Scientist: The starting design is an 85-residue minibinder against a carrier domain-containing protein from Myxococcota.

Target: MLPSRESPSGEQRMLDAEQLATVLEAFIRQRFRVRADDDGFTRKTNLWEEGYVDSAGVVEVLAFLEEQVGARLPDDLLFEPEFATIDGMARMSLEGT

Starting design: PPTPAERERGREKRKLMRAFHPKAPVAVATALQRPTPAASLERVRSILEALIRNIQGDPNFDPEEAARMIAESKELIAQINELLQ

A model of the two together, with the target as the first chain:
Amino acid sequence: MLPSRESPSGEQRMLDAEQLATVLEAFIRQRFRVRADDDGFTRKTNLWEEGYVDSAGVVEVLAFLEEQVGARLPDDLLFEPEFATIDGMARMSLEGT
Amino acid sequence: PPTPAERERGREKRKLMRAFHPKAPVAVATALQRPTPAASLERVRSILEALIRNIQGDPNFDPEEAARMIAESKELIAQINELLQ
């Protein structure tokens, strides 16, 4: 009923927003050196306003998201307030906007 | 007429645009100081083009600030095009 045409070759482990948010959080913590005990860092933290990700890092975050979802993300997403958080990035990357 | 929620969303969008704009020159300067993949420069260029479109499409953006940000973004795009030659 719902088999994807290309599902067999690669595993579709990143099929929902929660799974994407989980790997995205891990990526951001590692790449931008967020400490494990940083109480200000959550999935709802505005990553731009709080300074966790700089402009060079934006390109890296987009590349990571695109690798996970298998598609190019529109650049206009960067200027959507909801996209500035891990939860928002995960949801909007899967919805396409 | 915009609702209060729409006004707040507009202010947040402009805040994001302003936050990206002063950081774009730093990203280009960084590319000059170390090996940077062409795809990364192409992505910054694409984002700058989106920034220009978003500024131009926002009637509430301060006109003098908008003109300055667009002109600076176009200059950065020209620098990126030169780097990609």
């Amino acid at each position: 009923m719902l088999p994807s045409r290309e599902s067999p070759s690669g595993e579709q482990r990143m099929l929902d927003a929660e799974q994407l948010a989980t790997v995205l959080e891990a990526f951001i913590r590692q790449r931008f050196r967020v400490r494990a005990d940083d109480d200000g860092f959550t999935r709802k933290t505005n990553l731009w306003e709080e300074g966790y990700v700089d402009s060079a890092g934006v390109v890296e975050v987009l590349a990571f998201l695109e690798e996970q979802v298998g598609a190019r993300l529109p650049d206009d997403l960067l200027f959507e307030p909801e996209f500035a958080t891990i939860d928002g990035m995960a949801r909007m990357s899967l919805e396409g906007t | 007429p915009p609702t209060p929620a729409e006004r707040e969303r507009g202010r947040e969008k402009r805040k994001l645009m302003r936050a990206f704009h002063p950081k774009a020159p730093v990203a280009v300067a960084t590319a000059l100081q170390r090996p940077t993949p062409a795809a990364s420069l192409e992505r910054v260029r694409s984002i700058l083009e989106a920034l220009i479109r978003n500024i131009q499409g926002d009637p509430n953006f301060d006109p003098e600030e908008a003109a300055r940000m667009i002109a600076e973004s176009k200059e950065l795009i020209a620098q990126i095009n030169e780097l990609l030659q």

How does it sit?

Colleague: Every structure and outcome here is computed, not measured. The binder's first helix lays L16, M17 and F20 against target F79, while R9 and K13 form salt bridges with target E80. On its second helix, I47 and L51 meet target L78 and F79, R43 pairs with target E66 and D75, and R53 and N54 engage target D76. This is our baseline until a trial improves on it.

Scientist: True or false: V44P+I47N+L51H+N54L is predicted to bind less tightly than the baseline.

Colleague: True, far less tightly. The substitutions put polar groups where hydrophobic ones met target L78 and F79, and remove the amide bonded to target D76. Proline may also disrupt the second helix. The variant has no reliable placement, so its contacts are unknown.

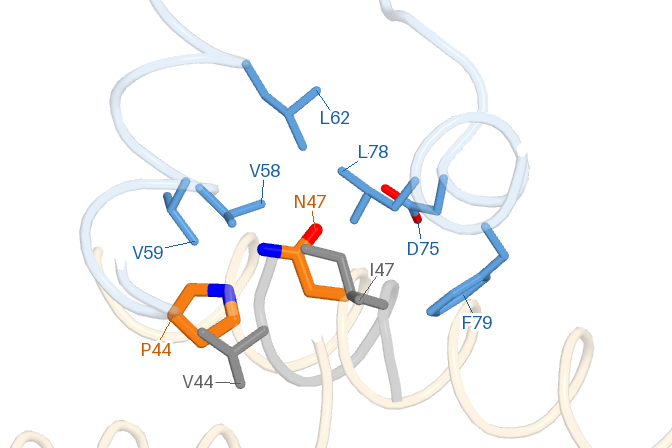
I47N and V44P, laid onto the baseline pose near target V59, D75 and L78, with old side chains gray, new ones orange and target residues blue. In every panel, a dashed line is a polar contact in that particular model; only those that persist from model to model count as bonds in the text.

Scientist: After K13N+K15Y, should the binder attach better?

Colleague: No, it is predicted to attach less well. The lysines formed salt bridges with target E80 and E49. In a shifted pose, binder N13 only grazes target F79, while binder Y15 hydrogen-bonds to the backbone of target W48. That apparently cannot repay the lost charge pairs.

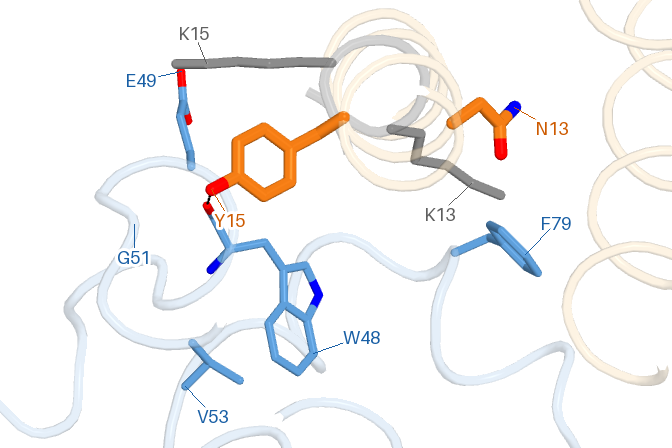
K13N and K15Y near target W48, E49 and F79, with the old binder laid onto the new pose.

Scientist: Give a verdict on K13R+A27F: tighter, looser or the same?

Colleague: Far tighter in the prediction, making this the baseline. Binder R13 keeps the salt bridge to target E80 and adds a hydrogen bond to the backbone of target F79. Where alanine hardly reached target S55, binder F27 rests against target S55 and A56, with a backbone hydrogen bond to the serine. Arginine's extra donors and phenylalanine's larger surface could both contribute.

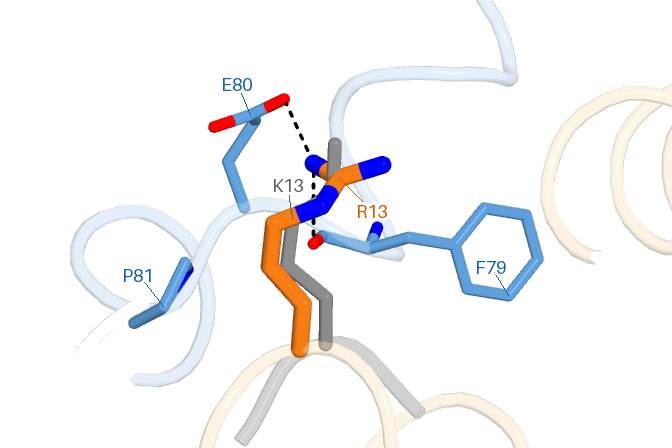
K13R beside target F79, E80 and P81.

Scientist: Is E12G+F20E worse at binding than the baseline?

Colleague: Yes, it is computed to be far worse. Binder E12 touched target P81, and binder F20 covered target V58 and F79. No dependable pose emerges, but glutamate probably suits that greasy patch poorly, and glycine may loosen the first helix.

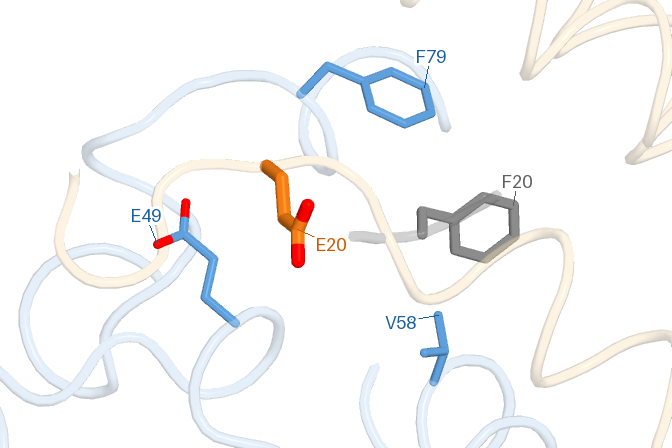
F20E, laid onto the baseline pose near target V58 and F79.

Scientist: In deciding what to keep, should we expect A38P+R53E+G57A+N81E to bind worse?

Colleague: Yes, the prediction is much worse. Of these positions, only binder R53 had a steady contact, a salt bridge with target D76, and none of the replacements has one. Reversing the charge near that aspartate is a plausible cause, though the other substitutions could affect the fold.

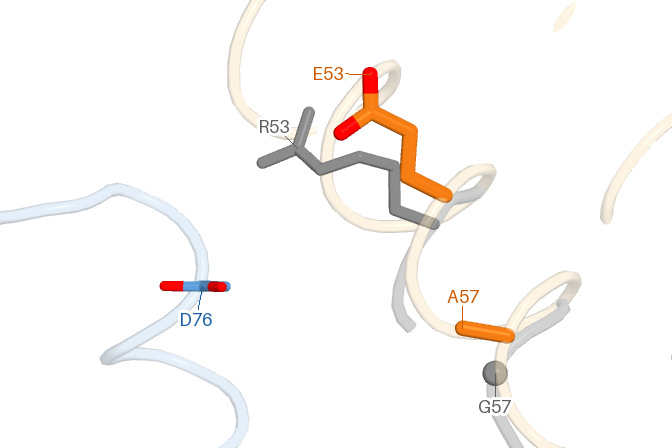
R53E and G57A, with target D76.

Scientist: Evaluate A19H+N54T: better binder, worse or equivalent?

Colleague: A far worse binder, as modelled. Binder position 19 trades contact with target E49 for packing and a backbone hydrogen bond at target W48. Binder T54 still touches target F79 but lacks asparagine's hydrogen bond to target D76, and binder R53 loses its bridge there too. Releasing that aspartate may outweigh the gain.

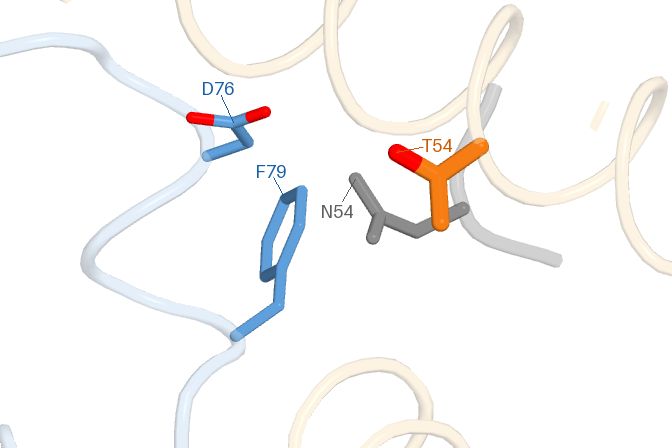
N54T beside target D76 and F79.

Scientist: True or false: S40D+V44L+I47L+L51V should bind less tightly than the baseline.

Colleague: True, by a large predicted margin. Binder D40 and L44 make fuller contact with target V59, binder L47 adds target L62, and binder V51 still meets target F79. Those contacts don't explain the drop, though losses elsewhere, including the hydrogen bond from binder S46 to target R72, suggest a poorer fit.

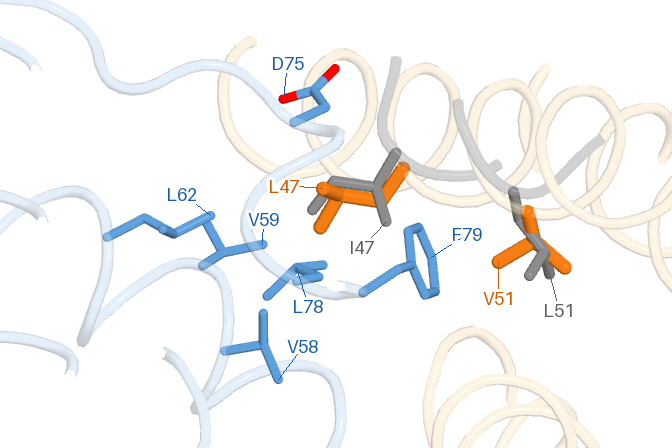
I47L and L51V near target L62, D75, L78 and F79.

Scientist: Does the binder attach better after A19L+K23M+A39E+E49K?

Colleague: Yes, it is predicted to attach better, and it becomes the baseline. Binder L19 reaches target W48 as well as target E49, which alanine already touched. Binder M23 stays against target S55 but gives up lysine's contacts with target W48 and V53, while binder V26 gains target S55 and A56. More hydrophobic packing may be the benefit. Binder positions 39 and 49 make no steady contact, though indirect effects remain possible.

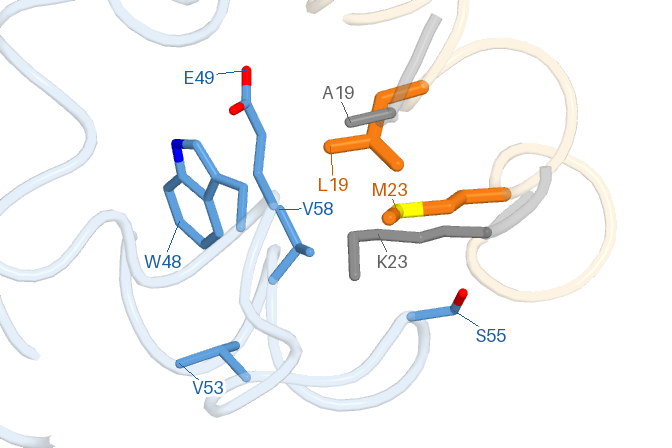
A19L and K23M near target W48, E49, V53 and S55.

Scientist: Your verdict on L16W+F27G+A50K+L51F: tighter, looser or the same?

Colleague: Much looser, by prediction. Binder W16 adds a hydrogen bond to the backbone of target L78, binder K50 gains a bridge to target D76, and binder F51 keeps touching target F79. But glycine strips away the ring that covered target S55, V58 and V59. That loss, or strain from the larger residues, may outweigh the additions.

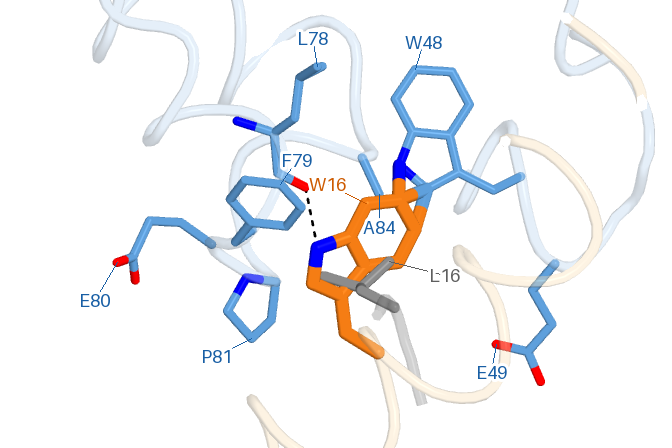
L16W among target W48, L78, F79 and P81.

Scientist: Is M23Q+F27Y+R43N+L51Y worse at binding than the baseline?

Colleague: Yes, far worse in the prediction, and differently posed. Binder Y27 finds a hydrogen bond to the backbone of target V53, but binder Q23 only skims the surface and Y51 has no steady partner. Binder N43 loses arginine's bridges to target E66 and D75, so the second helix seems poorly anchored.

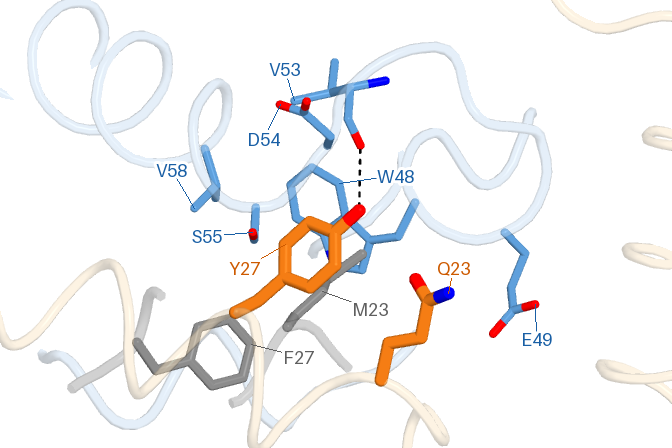
F27Y and M23Q near target W48, V53 and S55, with the old binder laid onto the new pose.

Scientist: Before we keep or drop R13H+F20V+R43T+A50L, should it bind worse?

Colleague: Yes, it is expected to be much worse. Replacing the arginines removes their bridges to target E80, E66 and D75, although binder T43 hydrogen-bonds to target R72. Binder V20 holds target L78 and F79 but no longer reaches target W48 and V58. Broader packing by binder L50 apparently cannot compensate.

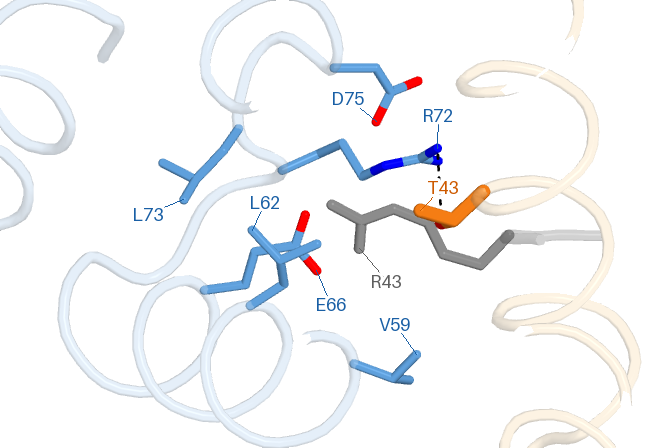
R43T near target E66, R72 and D75.

Scientist: Evaluate S46K+N54H: better, worse or equivalent?

Colleague: A worse binder, as computed. Binder S46 hydrogen-bonded to target R72 and D75; lysine loses both bonds and brings a positive charge near that arginine. Binder H54 preserves the hydrogen bond to target D76. Repulsion is therefore a reasonable suspect, though this trial doesn't isolate it.

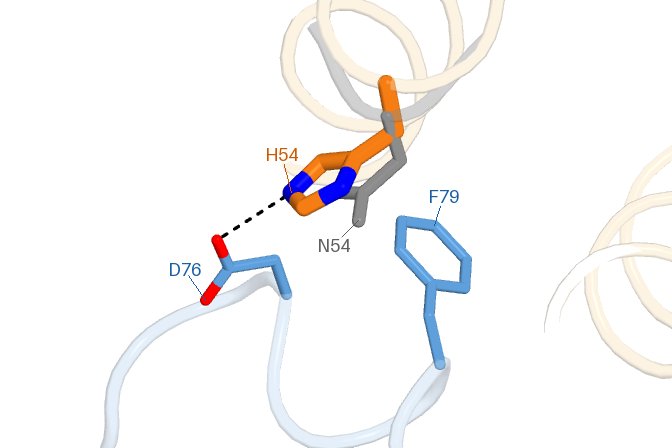
N54H beside target D76 and F79.

Scientist: True or false: M17V+R43W+L51F+R53K is expected to bind less tightly.

Colleague: True, far less tightly. Binder V17 and F51 still meet target F79. Binder W43 lies against target L62, E66 and R72 but cannot form arginine's salt bridges, and binder K53 loses the bridge to target D76 despite keeping its charge. Arginine's reach and shape may matter too.

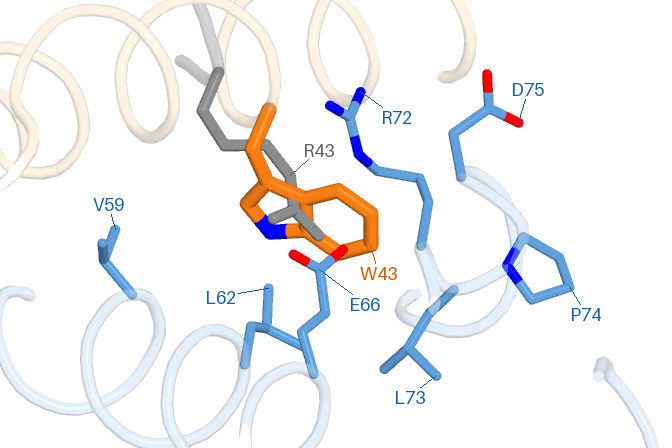
R43W near target L62, E66, R72 and D75.

Scientist: After F20T+L51Q, does the binder attach better?

Colleague: No, it is modelled to attach far less well. Binder F20 spanned target W48, V58, L78 and F79, whereas threonine makes no lasting contact. Binder Q51 remains against target F79, but the pose shifts and binder R9 loses its salt bridges. The ring probably helps seat the first helix.

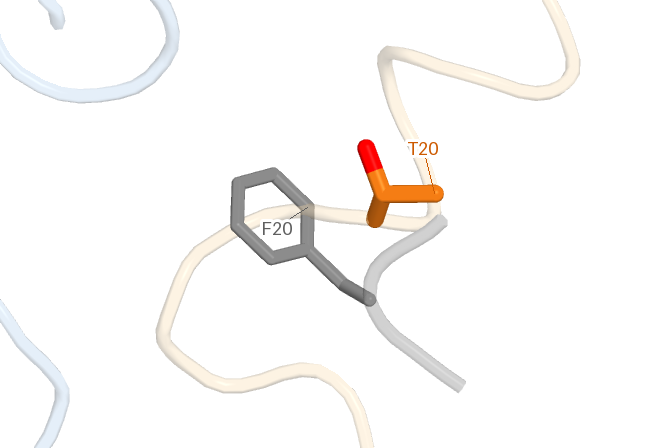
F20T, with the old binder laid onto the new pose and no target residue close enough to draw.

Scientist: What is the verdict on R13K+F27K: tighter, looser or the same?

Colleague: Far looser, the prediction says. Binder K13 touches target F79 without arginine's hydrogen bond or its bridge to target E80, and binder K27 lets go of target S55, V58 and V59. Lysine at 13 made that bridge in the starting design, so the trouble may partly come from placing a charge at 27.

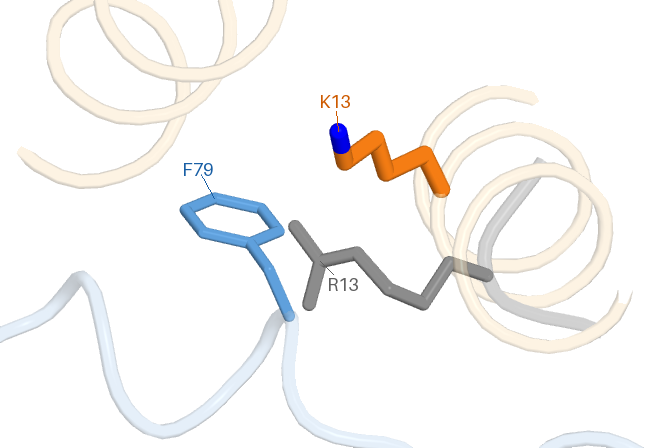
R13K near target F79, with the old binder laid onto the new pose.

Scientist: Is L16I+F20D+L51I+R53A worse at binding than the baseline?

Colleague: Yes, much worse as computed. Binder L16, F20 and L51 surrounded target F79. In the shifted pose, binder I16 has no steady contact, while D20 and I51 merely brush that ring. Binder A53 also forfeits the bridge to target D76. Hydrophobic packing and charge pairing appear to weaken together.

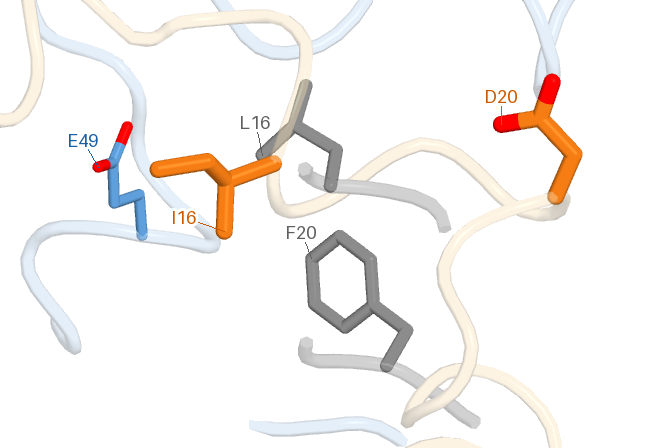
F20D and L16I with target E49, the old binder laid onto the new pose.

Scientist: As a candidate to keep, should R9K+L19V+I47F+L51F bind worse than the baseline?

Colleague: Yes, it is predicted to be worse. Binder K9 keeps the bridge to target E80 but loses target E82, and binder V19 falls short of target W48 and E49. Binder F47 exchanges target D75 for target F79, which binder F51 still touches. The shorter side chains at 9 and 19 may explain the decline.

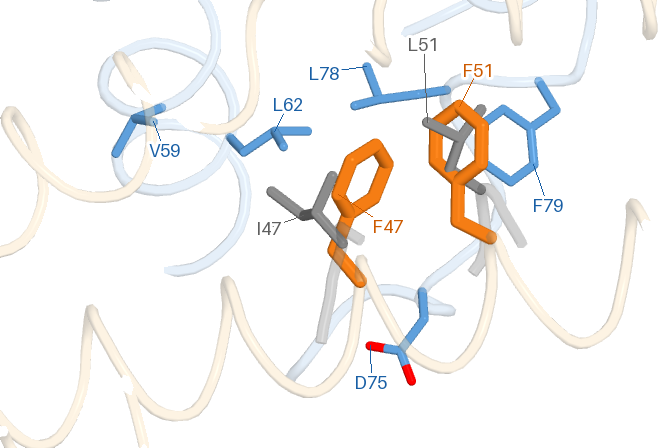
I47F and L51F near target D75, L78 and F79.

Scientist: Which design is best overall?

Colleague: The one carrying K13R+A19L+K23M+A27F+A39E+E49K. It is predicted to bind far better than the start, with a confidently modelled interface.

Final design: PPTPAERERGRERRKLMRLFHPMAPVFVATALQRPTPAESLERVRSILKALIRNIQGDPNFDPEEAARMIAESKELIAQINELLQ

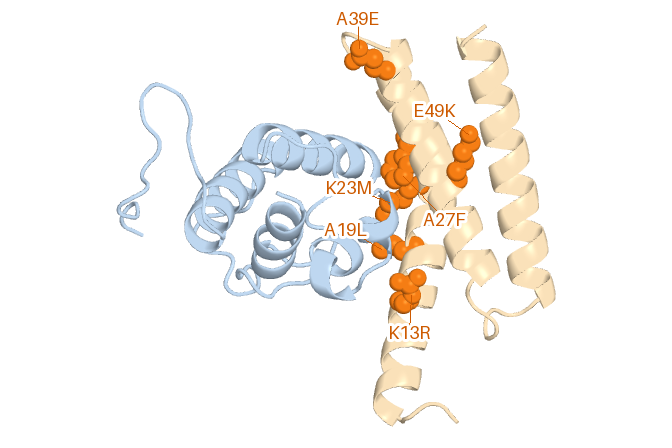
The final complex, with the target pale blue, the binder pale orange and side chains that differ from the start as orange spheres.

Scientist: What does this target want from a binder?

Colleague: The substitutions came in groups, so individual roles are inferred. The predictions favor hydrophobic cover around target L78 and F79, supplied by binder L16, M17, F20, I47 and L51. They favor extending it toward target W48 and the stretch from S55 to V59, using binder L19, M23, V26 and F27.

Around that core, they favor arginines facing acids: binder R9 and R13 at target E80, binder R43 at target E66 and D75, and binder R53 at target D76. Compact polar side chains, binder S46 and N54, add hydrogen bonds.

They disfavor designs that shrink or charge the binder's phenylalanines at 20 and 27, replace those arginines even with lysine, or add a positive charge at binder position 46, beside target R72. Extra bulk repeatedly fails to rescue predicted binding when these anchors are lost.